The binder covers a patch of short helices and adjoining loops on a glutaredoxin domain-containing protein from Candidatus Marinimicrobia. The surface mixes small and aromatic side chains with several lysines, and the binder is an antibody Fv, numbered sequentially along each chain. All structures and binding effects described here are computed, and none has been tested experimentally.

Target sequence: MKHLEIYTAEWCAVCLALKKMLEHEKIPYTEIDVTKKDNYKEFLYEKTGYWGTPGIVLDDKPLRGGFPELARLIHQGYFREKKED

Starting design: VH: EVQLVESGPALVKPTQTLTLTCSFSGFSLSTSLTIVSWIRQPPGKALEWLALILSVLGFEYITYSSSLKTRLTISKDTSKSQVVLTMTNMDPVDTATYYCARLIEGYYYDDDEKDLWGRGTLVTVSS VL: QPVLTQPPSASGTPGQRVTISCSGSSSIIRYNEISWYQQVPGTAPKLLIYGDDLRASGVPDRFSGSKSATSASLAISGLQSEDEADYYCAAYLYIGGMTLVFGGGTKLTVL

Structure prediction before any mutation:
Amino acid sequence: MKHLEIYTAEWCAVCLALKKMLEHEKIPYTEIDVTKKDNYKEFLYEKTGYWGTPGIVLDDKPLRGGFPELARLIHQGYFREKKED
Amino acid sequence: EVQLVESGPALVKPTQTLTLTCSFSGFSLSTSLTIVSWIRQPPGKALEWLALILSVLGFEYITYSSSLKTRLTISKDTSKSQVVLTMTNMDPVDTATYYCARLIEGYYYDDDEKDLWGRGTLVTVSS
Amino acid sequence: QPVLTQPPSASGTPGQRVTISCSGSSSIIRYNEISWYQQVPGTAPKLLIYGDDLRASGVPDRFSGSKSATSASLAISGLQSEDEADYYCAAYLYIGGMTLVFGGGTKLTVL
């Protein structure tokens, strides 16, 4: 089972698109909202290696390449379950 | 080289529909996350955001300026690398330079990709 | 009332430090990132500052951004004649959907 965490803020247009895309693709995720976190930039850097939103952590590791890489993984079927026939 | 270029009529009569096209090269709407906005500026006045389209894979998200949303439509044509804005019922107060811009917030892109503006196109609505 | 309020003009002489303010409600300024754009007359805007205080690529370090609870500021130190331009603050805000809001702009004159 793949565990996806996303770090978001209300001002972040990319974050809104990310959530809508994940929900449309039925990919479960945990959201960590940083909108009201006073030190969010340092927090994001520690958690994701980036200073801004969206932050993406896949299977407990920061996703290099961020949202573009996540979109690529989704397109390639990374989150789809294989059926045994 | 990444570029955006606005095109459309320079002169429009009142009540007509304006159609503006933003043509771009050096990035793809089908494989990249992009946010393309239309922004206008009446002569000597402030910038005014009109609409955006956010695009990734086959997904899109669209928002409009609340005061103008009944008059605006934004769409993409991935095969032509274009974003199109339509604005209905044009009035002389809509005379402005219209810009398309690719404006992305976040730390996943090079800085020169975060802020990309076309040169603008002046649209005059006759009285 | 405008969501982001800027003074309509500012001025300084070469070598001086000038600040341009961008005011709004605490809920807007405190909880959203502020960007700053420079627009030389007859040209498209250019990003100077994003994320409240981060300089865009190629922007001299004499440009800096800062923010308090109700106001953001663009500071220009060592003012030069080519800094004469219009300056806009901006923010993405959630107002019934994601919107991009610009301040009213500040015309900077270098005397």
């Amino acid at each position: 089972m793949k565990h996806l965490e996303i770090y978001t803020a209300e001002w972040c247009a990319v974050c809104l698109a990310l959530k809508k895309m994940l929900e449309h693709e039925k990919i479960p995720y945990t959201e960590i909202d940083v909108t009201k976190k006073d030190n969010y930039k340092e927090f994001l850097y520690e958690k994701t290696g980036y200073w801004g939103t969206p932050g993406i952590v896949l299977d407990d590791k920061p996703l290099r390449g961020g949202f573009p890489e996540l979109a690529r993984l989704i397109h390639q079927g990374y989150f789809r379950e294989k059926k045994e026939d | 080289e990444v570029q955006l270029v606005e095109s459309g009529p320079a002169l429009v009569k009142p009540t007509q529909t304006l159609t503006l096209t933003c043509s771009f090269s050096g990035f793809s709407l089908s494989t990249s996350l992009t946010i393309v906005s239309w922004i206008r500026q009446p002569p000597g006045k402030a910038l005014e955001w009109l609409a955006l389209i956010l695009s990734v894979l086959g997904f899109e998200y669209i928002t409009y300026s609340s005061s103008l949303k009944t008059r605006l439509t934004i769409s993409k044509d991935t095969s032509k690398s274009q974003v199109v804005l339509t604005m209905t019922n044009m009035d002389p107060v809509d005379t402005a330079t219209y810009y398309c811009a690719r404006l992305i917030e976040g730390y996943y892109y090079d800085d020169d990709e975060k802020d990309l503006w076309g040169r603008g196109t002046l649209v005059t609505v006759s009285s | 009332q405008p969501v982001l309020t800027q003074p309509p003009s500012a001025s300084g002489t070469p070598g001086q430090r000038v600040t341009i303010s961008c005011s709004g409600s605490s809920s807007i300024i405190r909880y959203n990132e502020i960007s700053w754009y420079q627009q030389v007359p007859g040209t498209a805007p250019k990003l100077l500052i994003y994320g409240d205080d981060l300089r865009a690529s190629g922007v001299p370090d004499r440009f800096s951004g800062s923010k308090s609870a109700t106001s953001a500021s663009l500071a220009i130190s060592g003012l030069q004649s080519e800094d004469e331009a219009d300056y806009y603050c901006a923010a993405y805000l959630y107002i019934g959907g994601m919107t991009l809001v610009f301040g009213g702009g500040t015309k900077l004159t270098v005397l």

Initially, heavy CDR-H1 and CDR-H2 lie against the target helices bearing A13 to K20 and F67 to H75, while the tyrosines of CDR-H3 reach target Y50 to P54, G66 and P68. The light chain surrounds target W11 and forms salt bridges with target D38 and K41.

The first variant, heavy E105F in CDR-H3, leaves predicted binding essentially unchanged and is not kept. The glutamate only grazes target W11 and V14, whereas the phenylalanine packs against V14 and F67. The pose shifts, however, and heavy L33 and V56 lose their contacts with V14 and F67, respectively, which may cancel the gain.

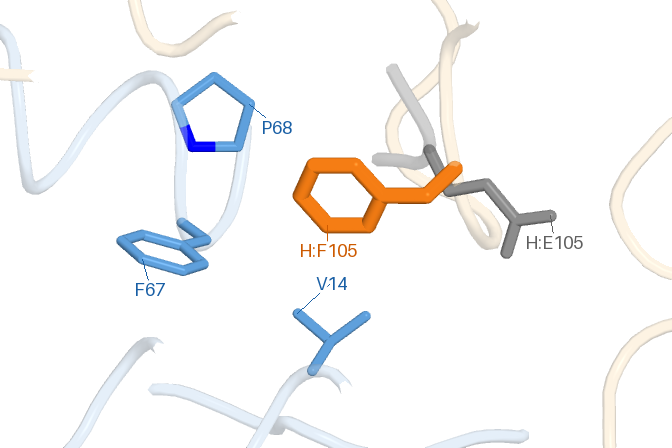
Heavy E105F near target V14, F67 and P68, with the old binder laid onto the new pose and the old side chain in gray, the new in orange and target residues in blue. The close-ups each come from a single predicted structure, whose polar contacts are dashed; the description keeps to bonds found in a majority of the models.

Heavy G58D in CDR-H2 is predicted to diminish binding. Neither residue contacts the target consistently. The losses appear in the light chain, including the salt bridge from light R30 to target D38, and the local contacts do not explain them.

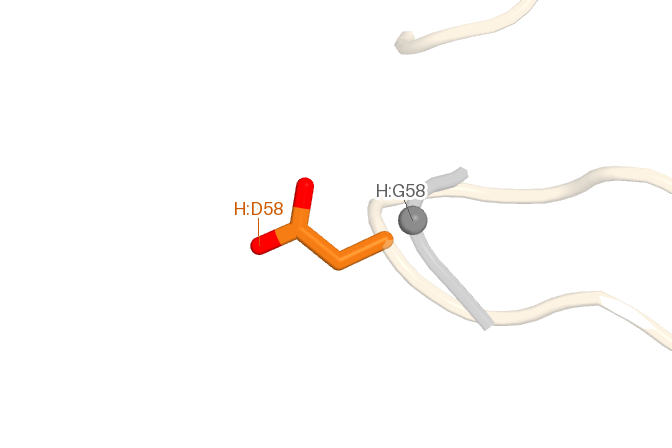
Heavy G58D, with no target residue close enough to be drawn.

With heavy Y61R + heavy Y107L + light Y31N, predicted affinity is far lower and no reliable complex emerges. The tyrosines had covered target L16 and K20, W51 and G52, and T35 and K36, respectively. Removing aromatic packing from all these sites plausibly costs too much, although the individual effects cannot be separated.

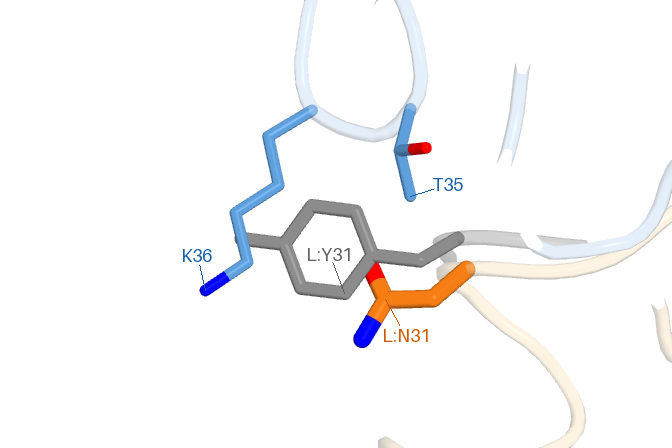
Light Y31N near target T35 and K36, with the variant laid onto the earlier design's pose.

Heavy L54I + heavy Y107W + light N32T is predicted to boost binding and becomes the best design so far. Heavy I54 keeps the leucine's contacts with target A13 and A17, and light T32 stays against target W11. The larger ring at heavy 107 moves from target W51 and G52 to G52, T53 and P54. Heavy I35 also reaches target V14, and light Y92 reaches A13. Closer nonpolar packing may explain the gain, but no single replacement can be credited.

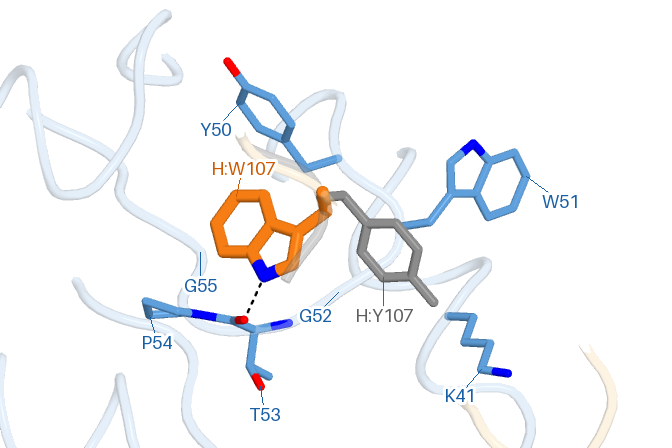
Heavy Y107W beside target K41 and the stretch from Y50 to G55.

Predicted binding is sharply reduced by heavy I54S + heavy Y61R + light L54R, and the pose becomes uncertain. Serine removes a nonpolar group from target A13 and A17, while arginine brings positive charge to a position that faced target K20. Light L54 had no stable contact. Both variants carrying heavy Y61R lack a dependable pose, which casts suspicion on it without isolating it.

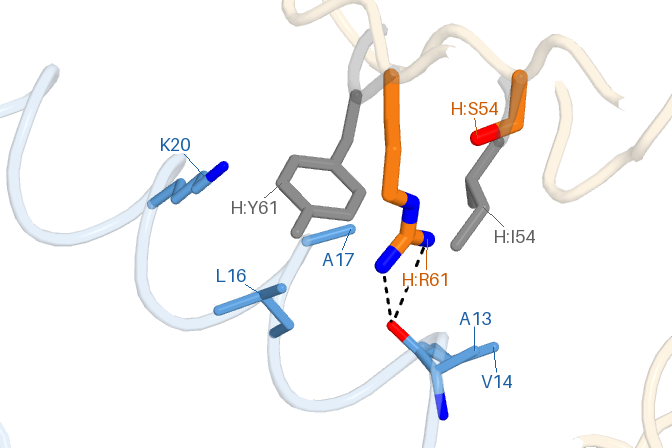
Heavy Y61R and heavy I54S near target A13, V14, L16, A17 and K20.

Heavy I54P alone scores far below the best design so far, again without a trustworthy pose. Proline probably cannot reach target A13 and A17 as isoleucine does, and its constrained backbone may distort CDR-H2.

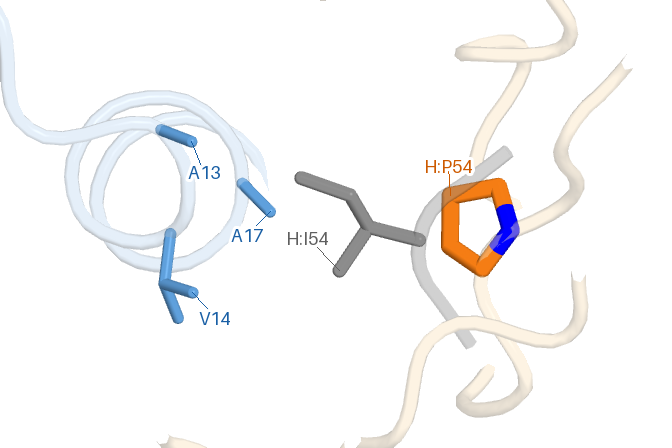
Heavy I54P near target A13, V14 and A17.

For heavy I54A + heavy G58K + heavy F59I, predicted affinity is lower. Alanine only brushes target A13 and A17, and the lysine hardly reaches target M21. Heavy I59 retains the phenylalanine's contacts with target K20 and M21 but exchanges A17 for H24. Thinner coverage of the target alanines is a likely contributor, consistent with the serine and proline results at heavy 54.

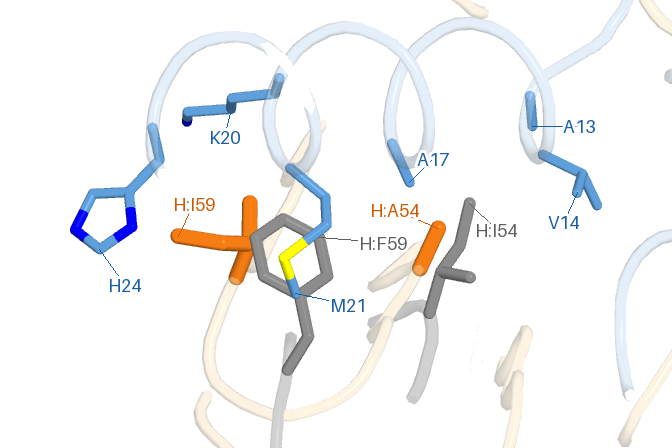
Heavy F59I and heavy I54A with target A13, V14, A17, K20, M21 and H24.

Heavy I54L + heavy E105H + heavy W107Y is predicted to diminish binding. The glutamate had been resting on target V14, whereas histidine finds no lasting partner. Heavy L54 moves from target A13 to V14 while keeping A17, and heavy Y107 leaves target G52 and T53 for C12 and V14 while keeping P54. Because the leucine and tyrosine restore starting residues, the loss could reflect those reversions, the histidine, or both.

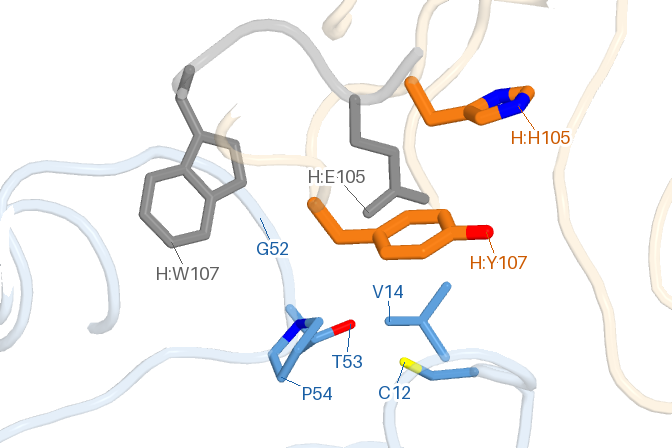
Heavy W107Y and heavy E105H near target C12, V14, G52, T53 and P54, with the old binder laid onto the new pose.

Predicted binding is improved by light M98T in CDR-L3, which is carried forward. Methionine spans target W11, C12, A13 and L16, while threonine touches only A13. Elsewhere, heavy W107 gains target W51, heavy Y108 gains Y50 and light Y94 gains E10, although heavy I35 and L57 give up V14 and H75. The shorter side chain may let neighboring loops settle more favorably, so broader contact by one residue is not necessarily better.

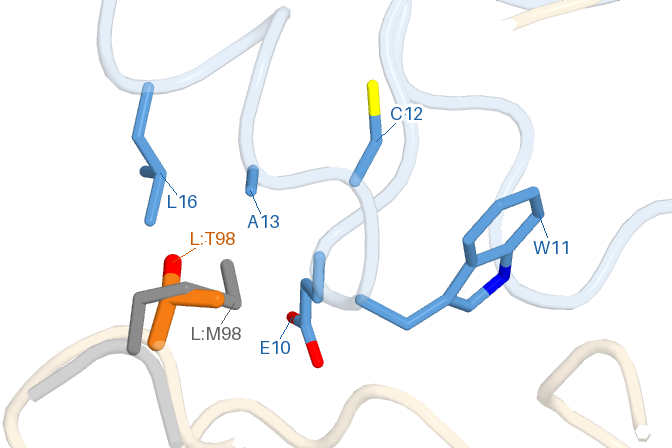
Light M98T with target E10, W11, C12, A13 and L16.

Heavy F59H + heavy Y108L + light T32V gives much lower predicted affinity. Heavy Y108 had packed against target Y50, P54, G65 and G66 and hydrogen-bonded to the F67 backbone; leucine retains only a faint contact with Y50. Heavy H59 leaves target A17 and K20 for H24 and a hydrogen bond to E25, and light V32 stays on target W11. Losing the tyrosine's ring and hydroxyl is the most evident explanation, though it is not tested alone.

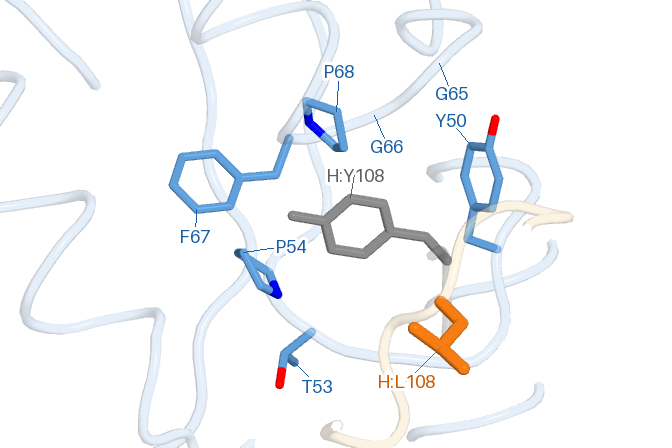
Heavy Y108L near target Y50, T53, P54 and G65 to P68.

The variant heavy Y61I + heavy W107Y + light E33F scores below the best design so far. Heavy I61 loses target L16, while heavy Y107 keeps the tryptophan's contacts with W51 and G52. In CDR-L1, light F33 packs against target Y40, K41 and G52 but gives up the glutamate's contact with W11 and hydrogen bond to Y40. Light G51 also loses its backbone hydrogen bond to target K41, suggesting that this region prefers polar partners to added bulk.

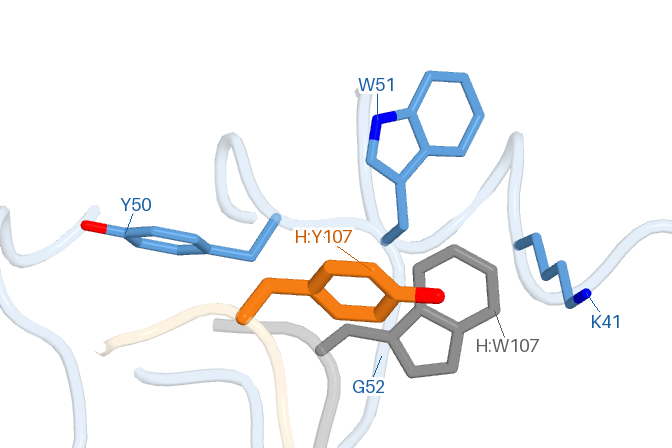
Heavy W107Y with target K41, Y50, W51 and G52.

With heavy G58D + heavy W107Y + light Y92W, predicted affinity is higher, and this becomes the best design so far. Heavy Y107 now leaves target W51 and G52 to pack against Y50, T53, P54 and G66 and hydrogen-bond to the F67 backbone, largely taking over the site of heavy Y108. Heavy E105 gains packing on target C12 and A13 and a hydrogen bond to the A13 backbone. Light W92 keeps target A13 but loses W11, and heavy D58 still has no consistent contact. Heavy G58D and W107Y both appeared in lower-scoring variants, so their effects seem to depend on context; light Y92W may enable the rearrangement, but is not isolated.

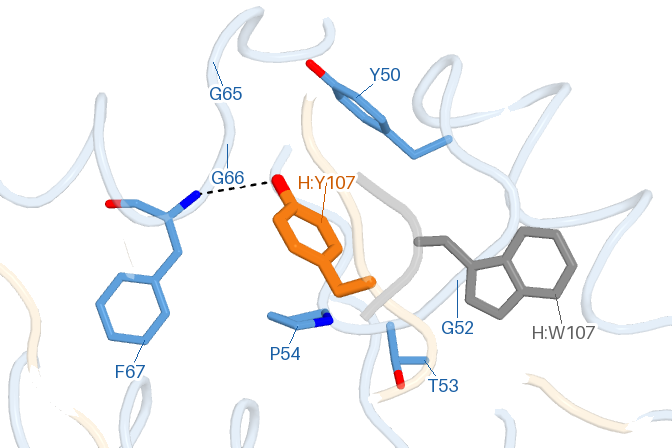
Heavy W107Y with target Y50, G52, T53, P54, G65, G66 and F67.

Heavy Y109F + light Y31F + light L93G is predicted to diminish binding greatly. Heavy 109 loses target G65, G66 and P68, and light 31 moves from target T35 and K36 to W11. Light 93 only skims W11 in either form. Heavy E105 also loses its hydrogen bond to target A13. The tyrosine hydroxyls may help position their rings, or the glycine may loosen CDR-L3.

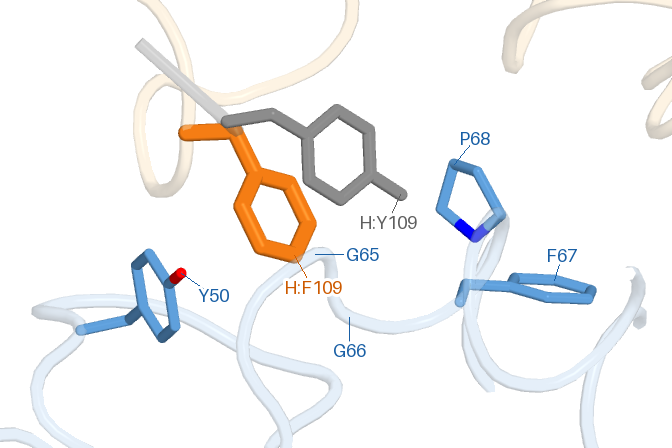
Heavy Y109F near target Y50, G65, G66, F67 and P68.

Predicted binding is also strongly reduced with heavy L33F + light D52V + light Y94W. In CDR-H1, heavy F33 keeps target F67 and P68 but loses V14. Light V52 drops the aspartate's marginal contacts with target Y40 and K41, while light W94 keeps L16 and adds a backbone hydrogen bond with W11. Heavy I54 and E105 both lose interactions with target A13, suggesting that the larger rings disturb the fit around this helix.

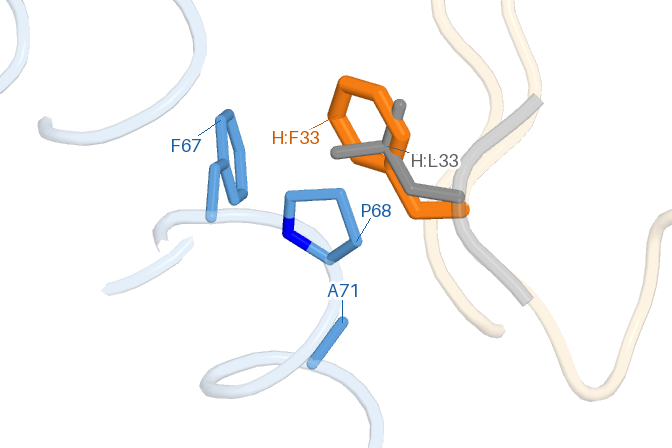
Heavy L33F near target F67, P68 and A71, with the old binder laid onto the new pose.

Light E33I by itself yields far lower predicted affinity. Both side chains pack against target W11, so direct contact does not explain the loss. Heavy E105 loses a hydrogen bond to the target V14 backbone, heavy I54 loses V14 and heavy Y107 loses P54. The glutamate may help hold the wider interface in register, a reading that also fits the variant with phenylalanine here.

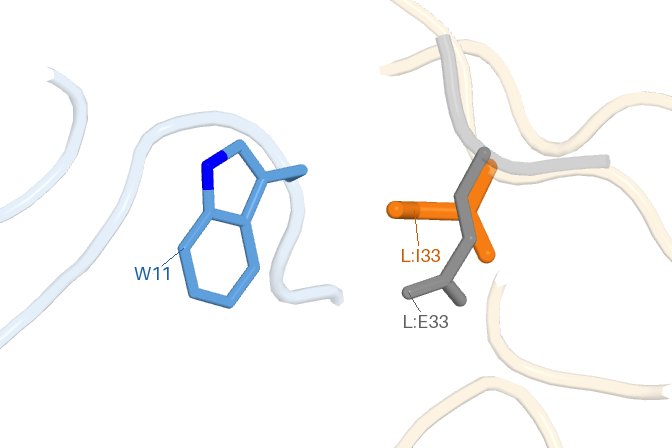
Light E33I beside target W11, with the old binder laid onto the new pose.

The best design overall comes from heavy G58D + heavy W107Y + light Y92W. Relative to the start it carries heavy L54I + heavy G58D + light N32T + light Y92W + light M98T, with heavy 107 returned to tyrosine. Its predicted binding is far better than that of the starting design, and its interface is modeled with confidence.

Final design: VH: EVQLVESGPALVKPTQTLTLTCSFSGFSLSTSLTIVSWIRQPPGKALEWLALIISVLDFEYITYSSSLKTRLTISKDTSKSQVVLTMTNMDPVDTATYYCARLIEGYYYDDDEKDLWGRGTLVTVSS VL: QPVLTQPPSASGTPGQRVTISCSGSSSIIRYTEISWYQQVPGTAPKLLIYGDDLRASGVPDRFSGSKSATSASLAISGLQSEDEADYYCAAWLYIGGTTLVFGGGTKLTVL

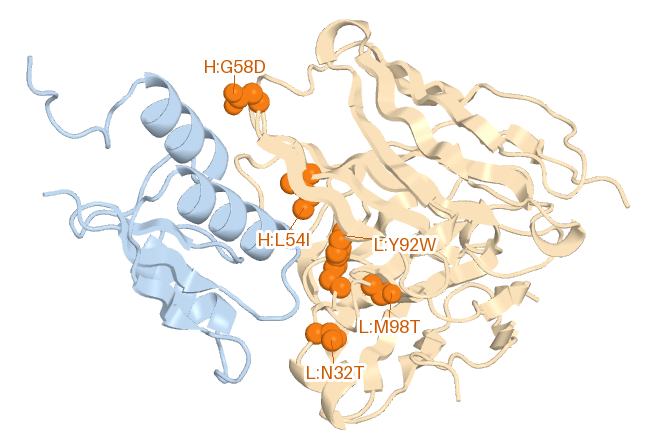
The whole final complex, with the target in pale blue, the binder in pale orange and side chains that differ from the start as orange spheres.

The predictions favor aliphatic side chains at heavy 33 and 54 over target V14, A13 and A17, with aromatic residues at heavy 59 and 61 farther along that helix. Glutamate at heavy 105 accepts hydrogen bonds from the target A13 and V14 backbone, although phenylalanine scored similarly in the starting design. The target surface from Y50 to P54 and G65 to P68 suits the tyrosines at heavy 107 to 109, with one hydrogen-bonding to the F67 backbone. On the light chain, the favored arrangement has Y31 over target T35 and K36, T32 and E33 against W11, D53 paired with K41, W92 against A13 and a compact threonine at 98. The clearest replacements to avoid are proline at heavy 54 and isoleucine at light 33. Evidence from combined replacements also argues against small residues at heavy 54, arginine at heavy 61, and giving up the tyrosines at heavy 108, heavy 109 or light 31.